# Fitting a nanobody to a surface of mixed chemistry

A surface that mixes oily and charged side chains poses an awkward problem. Nonpolar groups gain from being shielded from water, while charged groups pay for burial unless they find a partner. The site studied here, on a GFA family protein from Algiphilus sp., presented both kinds to a 121-residue nanobody. All the complexes were computer models, and every binding outcome was predicted from them rather than measured.

Target sequence: MLKGSCLCGSVRYRYEGSAETLSMCHCRRCQKAQGSAFVAVVPMATEAFTLLSGAQALGRFESSPGKFRVFCRECGSPLWSEREDRPKVKRVRAGTIDDPIAPAIVFHAFVVEKADWLPLSDGLPQYHEWPESH

Starting nanobody: QWQLVESGGGLVQAGGSLRLSCTASGFDIEDYGNGWYRQTAGNEREWVAWIMNDGSTNYADSVKGRFTISRDNAKNTVYLQMNSLKPEDTAVYYCAALEIDRDGYTGLAYWGQGTPVTVSS

Computed backbone of the complex, before any changes:
């Protein structure tokens, strides 16, 4: 069981599961959305995810068709993203998780767009990009 | 209902070869990223090889040039061909499938039960 929160504590959640996967997306949209070199994502099953507080503080931004980036309007913390065609999964921002995690599947995606000021030397798998939609 | 079942593990002499298989049921592996991990007692699982749904592959440095991951979508099976085996390759090998799609979505992960491999000197 994992707990998470935004910077100001207004939004709090609980997850009845473990962090199996950690993906780090280096695409330009993720850099801008996070204000950082990448977005670190832990996918969580929606049915095991419980919002504990702060529903009225949530903001949503449609960053591409059908994809919404959810954040705290009070402090600006990015929290998770949702896709209309994938309602069973929330893509939670790893930095909001308050408990230790040890995911077995860890990798970097979209390294073709990687920030030039952050070298990668952790030995983890790197992918140039994800496959495009057909 | 969704299952991954590994097979092909066993005892092999150093310098030998072994092919692991991972067969999926309940879903089509062509819609997933697939990979192999290995674990020795008292250690975390170590990434070995990965194949994406577009066929691109990636390998850990310790196995590059010796191991080959491949996929047969018709048999719903992912393979790990292991050549030039060394005693340090001894581990339980786990197959994984990661829910992904063509737009960069990453979903939940699924694991097999593991198949043991022992490489004797």
């Amino acid at each position: 069981m994992l707990k998470g929160s935004c910077l100001c504590g207004s939004v709090r959640y609980r997850y009845e599961g473990s962090a199996e996967t950690l993906s780090m997306c280096h695409c330009r949209r993720c850099q801008k959305a996070q204000g950082s070199a990448f977005v670190a994502v832990v996918p969580m099953a929606t049915e095991a995810f419980t919002l504990l507080s702060g529903a009225q503080a949530l903001g949503r931004f449609e960053s591409s068709p059908g994809k919404f980036r959810v954040f705290c309007r009070e402090c600006g913390s990015p929290l998770w993203s949702e896709r209309e065609d994938r309602p069973k999964v929330k893509r939670v921002r790893a930095g909001t998780i308050d408990d230790p995690i040890a995911p077995a599947i860890v990798f970097h995606a979209f390294v073709v767009e990687k920030a030039d000021w952050l070298p990668l030397s952790d030995g983890l798998p790197q992918y140039h990009e994800w496959p495009e939609s057909h | 209902q969704w299952q991954l079942v590994e097979s092909g593990g066993g005892l092999v002499q150093a310098g030998g070869s072994l092919r692991l298989s991972c067969t999926a049921s309940g879903f089509d592996i062509e819609d997933y990223g697939n990979g192999w991990y290995r674990q020795t007692a008292g250690n975390e699982r170590e990434w070995v090889a990965w194949i994406m749904n577009d066929g691109s592959t990636n390998y850990a440095d310790s196995v590059k040039g010796r191991f080959t991951i491949s996929r047969d979508n018709a048999k719903n099976t992912v393979y790990l061909q292991m050549n030039s085996l060394k005693p340090e390759d001894t581990a339980v090998y786990y197959c994984a499938a990661l829910e992904i799609d063509r737009d960069g979505y990453t979903g939940l992960a699924y694991w097999g039960q593991g198949t043991p491999v022992t490489v004797s000197s």

Numbering runs sequentially along each chain, without an antibody scheme. At the start, the binder's CDR2 loop lay against target Tyr127, CDR3 reached target Phe107 and several arginines, and the framework touched target Ile105. Each variant was made from the template, meaning the best design so far, and compared with it.

## 1. N58W

Introducing N58W in CDR2 gave an improvement in predicted binding. Asparagine had only grazed the target loop from Pro125 to Tyr127, whereas tryptophan rested against Pro125 and Gln126. Its broad ring probably covered surface that the small amide could not. Binder Trp50 also gained contact with target Ile105 and Pro125. This variant became the template.

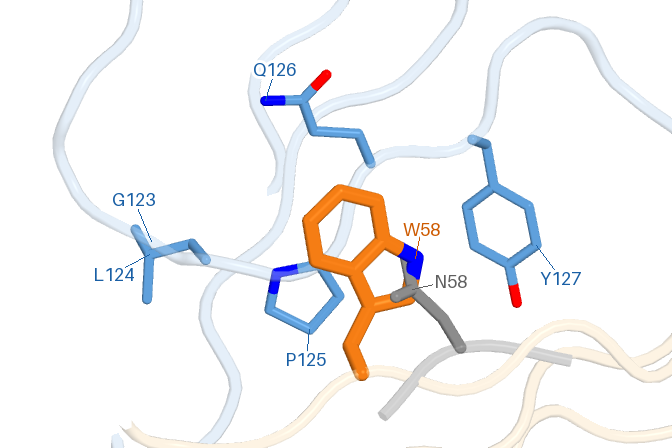
N58W beside target Pro125, Gln126 and Tyr127, with the old side chain in gray, the new one in orange and target residues in blue. Dashes in these pictures mark polar contacts in a single prediction; the discussion ignores those that don't recur across predictions.

## 2. L98Y and I100W

Carrying L98Y and I100W, the binder was predicted to attach far less firmly. In CDR3, Tyr98 traded target Thr21 for Ile105, while Trp100 spread beyond target Trp130 to Phe107, Tyr127 and Pro131. Despite that wider reach, the rings may have been too bulky to fit comfortably.

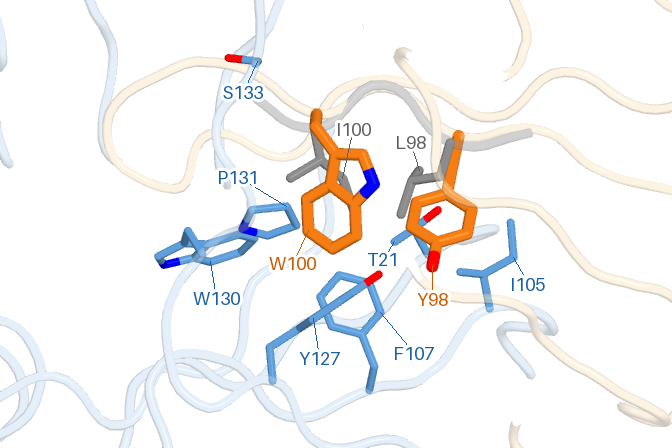
L98Y and I100W among target Thr21, Ile105, Phe107, Tyr127 and Trp130.

## 3. R102T and T106M

The affinity forecast for R102T and T106M showed no real departure from the template. In CDR3, Thr102 replaced a loosely engaged arginine and hydrogen-bonded to target Ser133 and the Pro131 backbone. Met106 extended beyond target Pro43 to Thr21, Ser23, Val41 and Phe107. The added contacts brought no evident benefit, and neither change was kept.

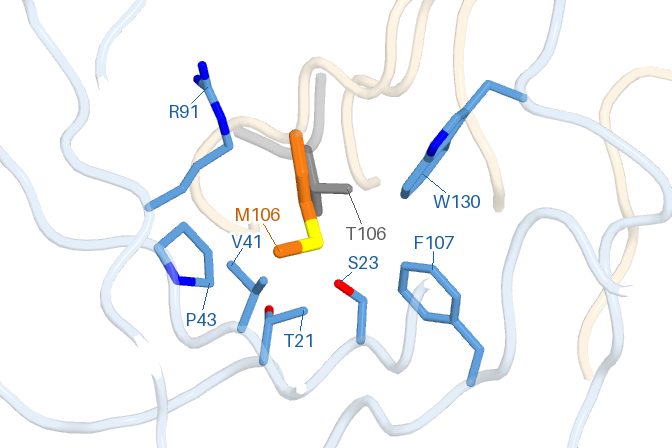
T106M with target Thr21, Ser23, Val41, Pro43 and Phe107.

## 4. Y59F

For Y59F, the model returned essentially unaltered binding. Neither ring made lasting contact with the target from this CDR2 position, so the missing hydroxyl probably mattered little. The template kept its tyrosine.

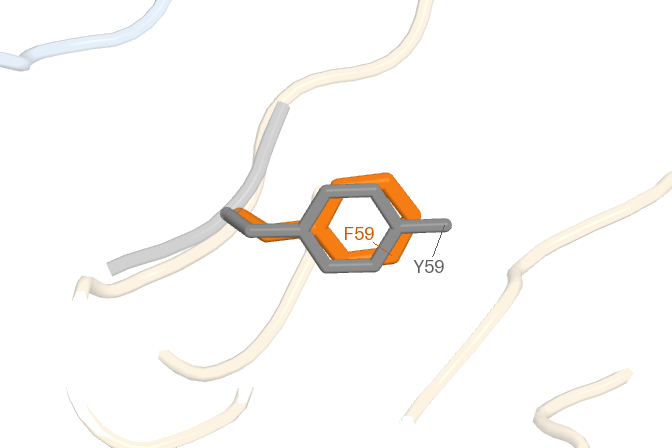
Y59F, with no target residue near enough to be drawn.

## 5. L98W

L98W was expected to lower affinity for the target. Leucine had touched target Thr21 and Phe107, while tryptophan lay against Ile105 and Phe107. Binder Gly104 also lost its backbone hydrogen bond to target Arg91. Made alone, this change suggested that a large ring here disturbed the seating of CDR3.

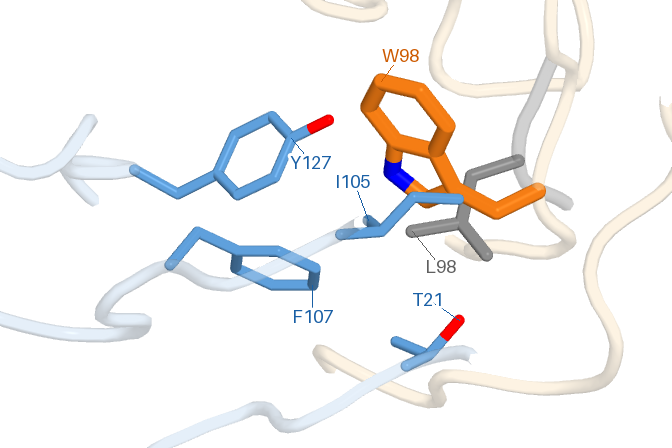
L98W near target Thr21, Ile105 and Phe107.

## 6. L98I and D103L

Introducing L98I and D103L produced no appreciable shift in predicted binding. Ile98 left target Thr21 and Phe107 for Ile105, and Leu103, also in CDR3, gave up the aspartate's salt bridge to target Arg83. Either those contacts were dispensable in this template or the changes offset each other. Neither was carried forward.

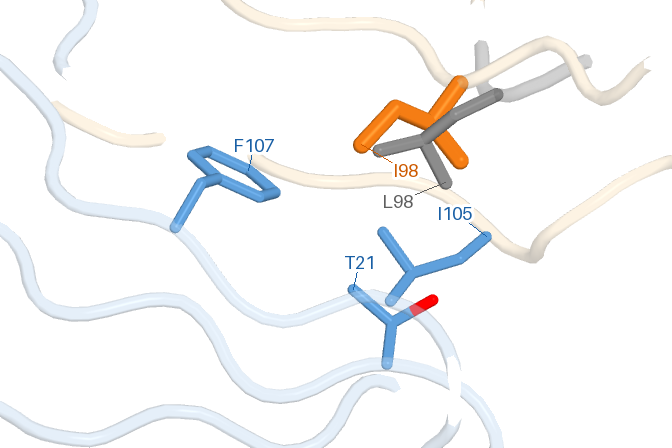
L98I alongside target Thr21, Ile105 and Phe107.

## 7. W58N and Y105R

With W58N and Y105R, the modelled binder held the target much less firmly. Restoring Asn58 removed the tryptophan's packing against target Pro125 and Gln126. In CDR3, Tyr105 had leaned on target Arg83, Arg86 and Val89, but arginine merely brushed Arg91. A positive charge seemed ill suited to such neighbours, though its share of the decline was not isolated.

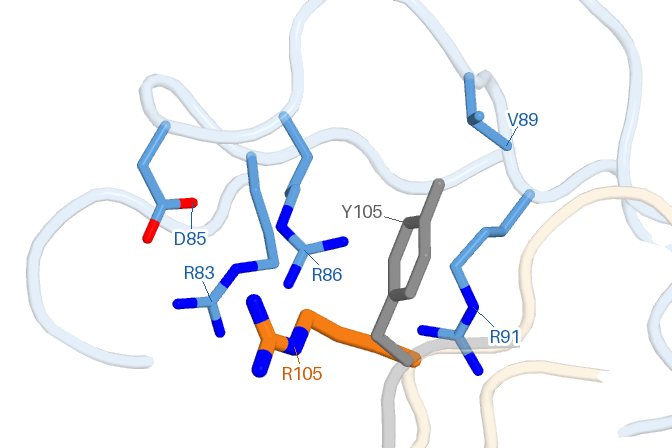
Y105R with target Arg83, Arg86, Val89 and Arg91.

## 8. N53Y and W58L

Computed affinity for N53Y and W58L declined from that of the template. In CDR2, Tyr53 touched target Pro131, as asparagine had. Leu58 met target Tyr127 instead of Pro125 and Gln126, and binder Trp50 lost target Ile105 and Pro125. Being hydrophobic may not have been enough at position 58 without the broad ring.

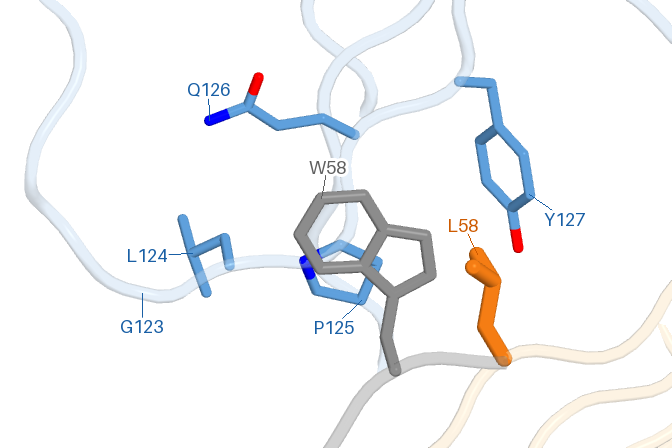
W58L beside the target loop from Gly123 to Tyr127.

## 9. L98Y and I100V

Modelling L98Y with I100V indicated impaired binding. Tyr98 again left target Thr21, this time hydrogen-bonding to Tyr127, while Val100 kept target Trp130 and added Phe107 and Pro131. The decline was milder than in variant 2, suggesting that, alongside Tyr98, valine was easier to accommodate than tryptophan.

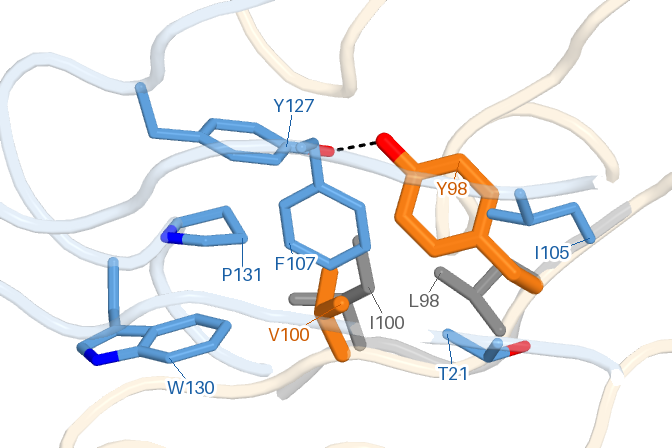
L98Y and I100V with target Ile105, Phe107, Tyr127 and Trp130.

## 10. D31N and N53P

Together, D31N and N53P were expected to raise affinity. Position 31 in CDR1 had no stable target contact before or after, and Pro53 lost the asparagine's contact with target Pro131, so the contacts did not explain the gain. Proline may have stiffened CDR2, but neither change was tried alone. Both entered the template.

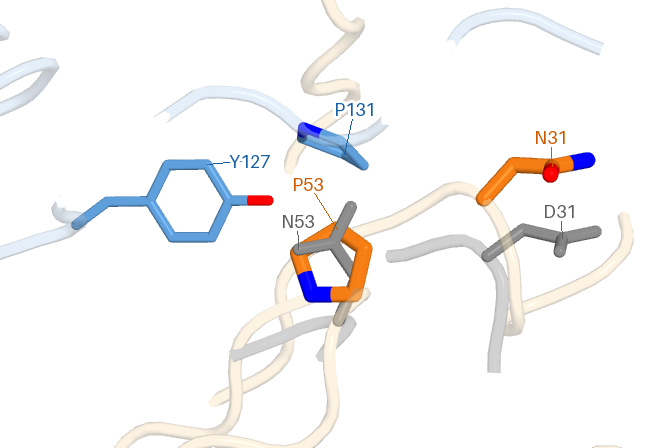
D31N and N53P, shown with target Tyr127 and Pro131.

## 11. N34M and W58N

Introducing N34M and W58N brought a steep decline in predicted binding. Neither residue at position 34 in CDR1 engaged the target consistently. Asn58 only skimmed the loop that tryptophan had covered, and binder Trp50 again lost target Pro125. This echoed variant 7, although an indirect effect of Met34 remained possible.

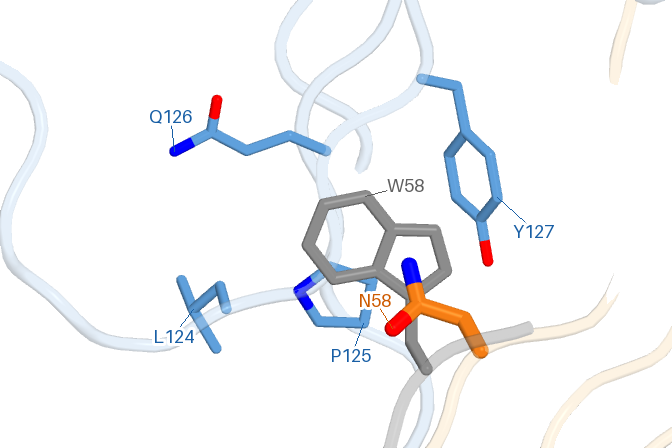
W58N next to target Leu124, Pro125, Gln126 and Tyr127.

## 12. R102D and Y105E

Carrying R102D and Y105E, the binder was predicted to attach more firmly. Arg102 had lain against target Trp130 and Ser133, whereas Asp102 formed a salt bridge with target Arg83. Tyr105 had rested on the target's arginines, whereas Glu105 paired with target Lys67 and Arg93, hydrogen-bonded to Ser81 and touched Val41 and Arg91.

A more acidic CDR3 probably complemented this basic patch, though the credit belonged to the pair. Both changes joined the template.

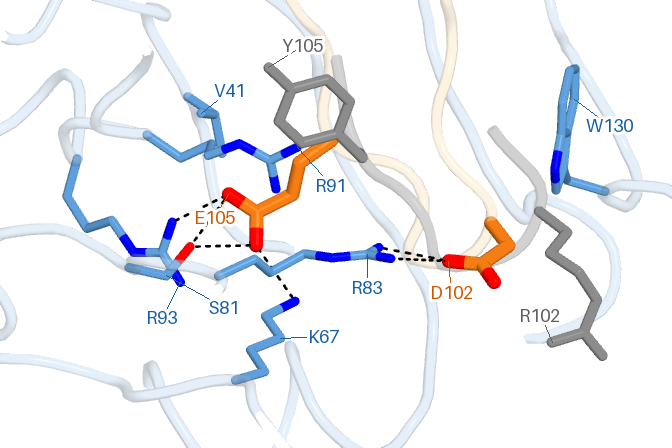
R102D and Y105E among target Lys67, Ser81, Arg83, Arg91 and Arg93.

## 13. Y32F and A109T

The affinity prediction for Y32F and A109T fell below that of the template. Position 32 in CDR1 still had no lasting target contact. In CDR3, where alanine had made only glancing contact, Thr109 hydrogen-bonded to target Thr21 and met Ile105. These additions left the decline unexplained.

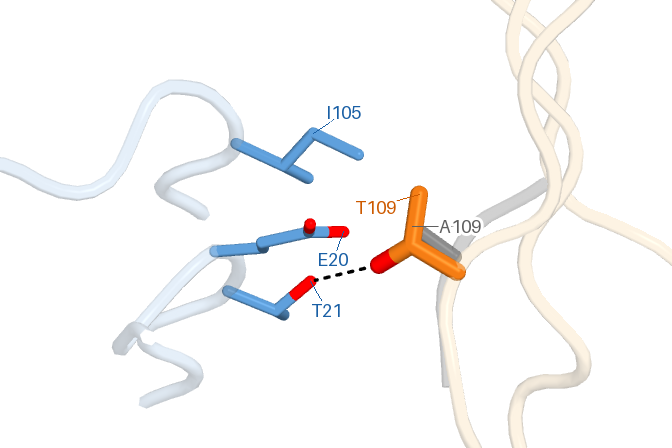
A109T near target Glu20, Thr21 and Ile105.

## 14. T106P and A109T

For T106P and A109T, the model gave weaker binding. Pro106 exchanged target Phe107 for Ser23, Val41, Pro43 and a backbone hydrogen bond to Arg91, while Thr109 behaved as before. Binder Met52 and Trp58, however, lost contacts along target Leu124 to Gln126. Local gains in CDR3 may have come at the expense of CDR2.

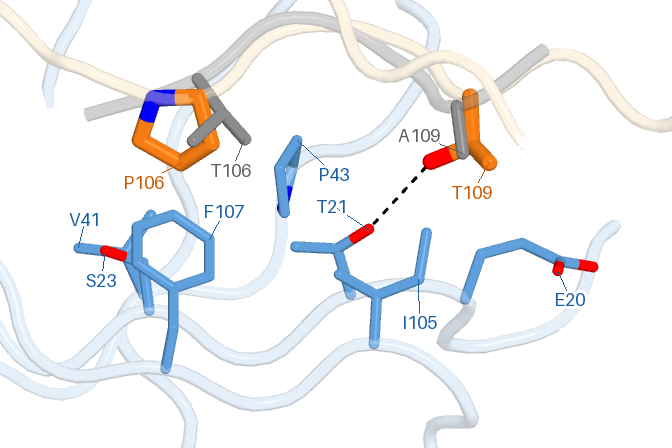
T106P and A109T with target Thr21, Val41, Pro43, Ile105 and Phe107.

## 15. P53S and D103E

P53S with D103E was expected to lower affinity sharply. Ser53 loosened the contact that proline now made with target Tyr127. In this template Asp103 formed salt bridges with target Lys67, Arg83 and Arg91, but glutamate retained only Arg83. The charge was unchanged, so side-chain length may have mattered, as may the loss of proline.

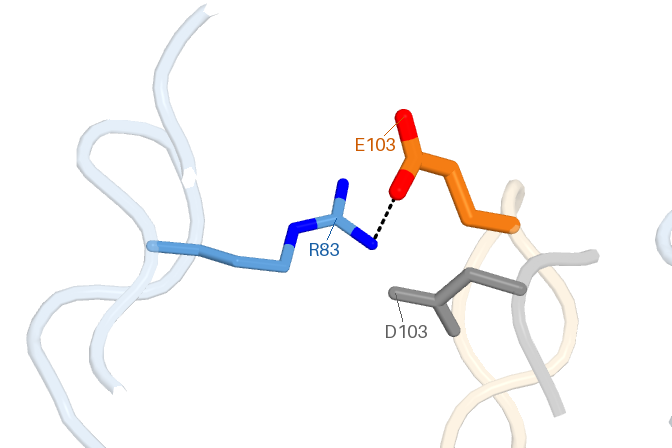
D103E beside target Arg83, with the old binder superimposed on the new pose.

## 16. D103K and G104K

Introducing D103K and G104K in CDR3 caused a large drop in predicted binding. Lys103 replaced the aspartate's salt bridges with a positive charge near target Arg83, and Lys104, like glycine before it, made little contact. The binder shifted, and its Met52 lost target Phe107, Pro125 and Gln126. Repulsion from the basic patch was a likely cause.

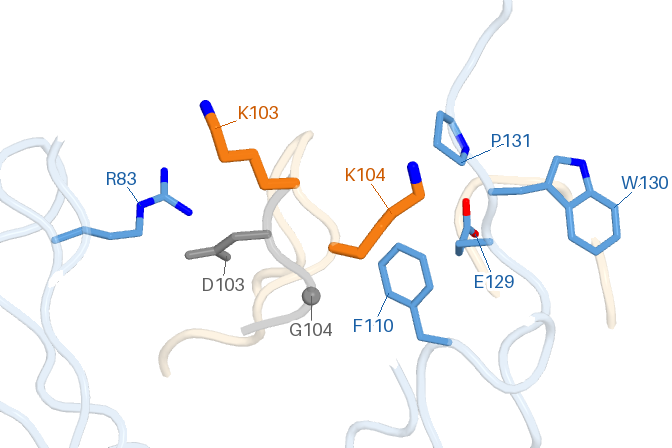
D103K and G104K with target Arg83, Phe110 and Trp130, the old binder overlaid on the new pose.

## 17. L98I and E105R

With L98I and E105R, the binder was computed to attach much less firmly. Ile98 swapped target Thr21 for Ile105. Arg105 lost the glutamate's bridges to target Lys67 and Arg93 and sat near the like charges of Lys67 and Arg69. Since L98I had been tolerated in variant 6, the charge reversal was the likelier cause.

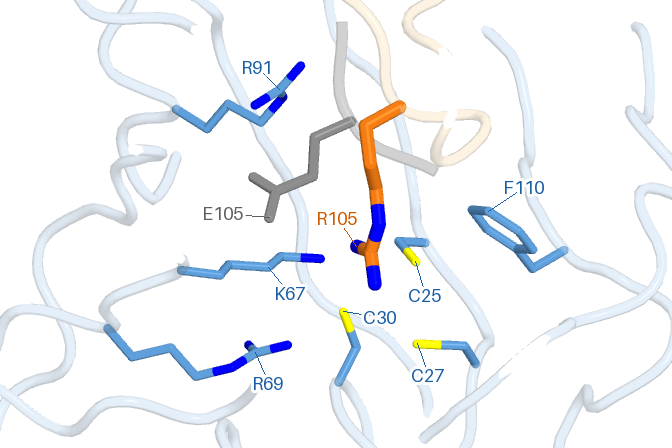
E105R near target Lys67, Arg69 and Arg91.

## 18. M52E and G104D

Predicted affinity for M52E and G104D fell far below that of the template. Met52 in CDR2 had covered target Phe107 and Pro125 through Tyr127, while Gly104 had lightly touched target Ser23, Cys25, Ala109 and Phe110. The variant could not be placed reliably on the target, so its contacts were unknown. Burying a charge at position 52 or crowding position 104 could each have been costly.

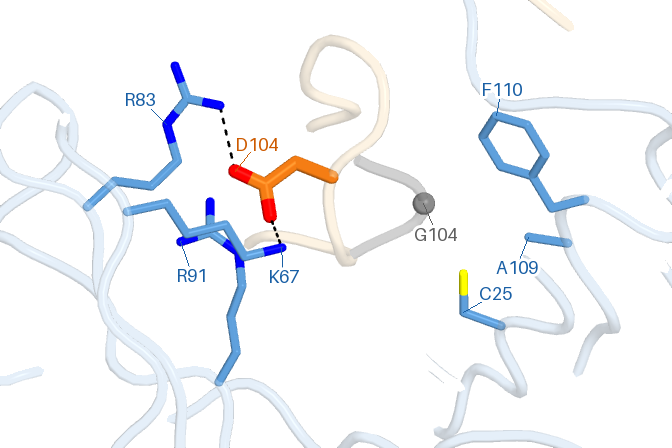
G104D with target Cys25, Lys67, Arg83, Arg91 and Phe110.

## What this target wanted

The best design was variant 12, which carried D31N, N53P, N58W, R102D and Y105E. It was predicted to bind far better than the starting nanobody, with a confidently modelled interface.

Final sequence: QWQLVESGGGLVQAGGSLRLSCTASGFDIENYGNGWYRQTAGNEREWVAWIMPDGSTWYADSVKGRFTISRDNAKNTVYLQMNSLKPEDTAVYYCAALEIDDDGETGLAYWGQGTPVTVSS

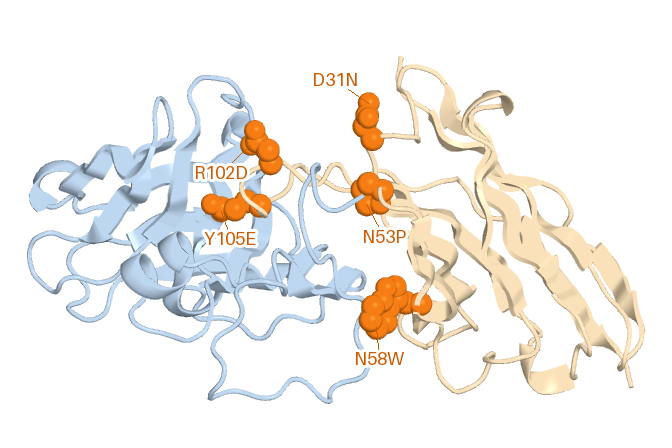
The final complex, with the target in pale blue, the binder in pale orange and side chains that differ from the start as orange spheres.

The predictions favored broad nonpolar side chains against the target's Leu124 to Tyr127 loop. Binder Trp58 had the clearest support, accompanied by Trp47, Trp50, Met52 and Pro53. Binder Tyr37 and Trp111 covered target Ala104 and Ile105, while binder Leu108 lay on target Pro43 to Ala45. Beside target Phe107, the models preferred medium aliphatic side chains, such as binder Leu98 and Ile100.

Facing target Lys67, Arg83, Arg86, Arg91 and Arg93, they favored an acidic CDR3 built from Glu99, Asp101, Asp102, Asp103 and Glu105. Placement seemed to matter, since adding acids at binder positions 52 and 104 together fared badly.

The predictions argued against large rings at binder position 98, positive charges at 103 to 105, and giving up Trp58. Both variants with Thr109 also lost ground despite a new hydrogen bond, a reason to judge any added contact by how the whole interface responds.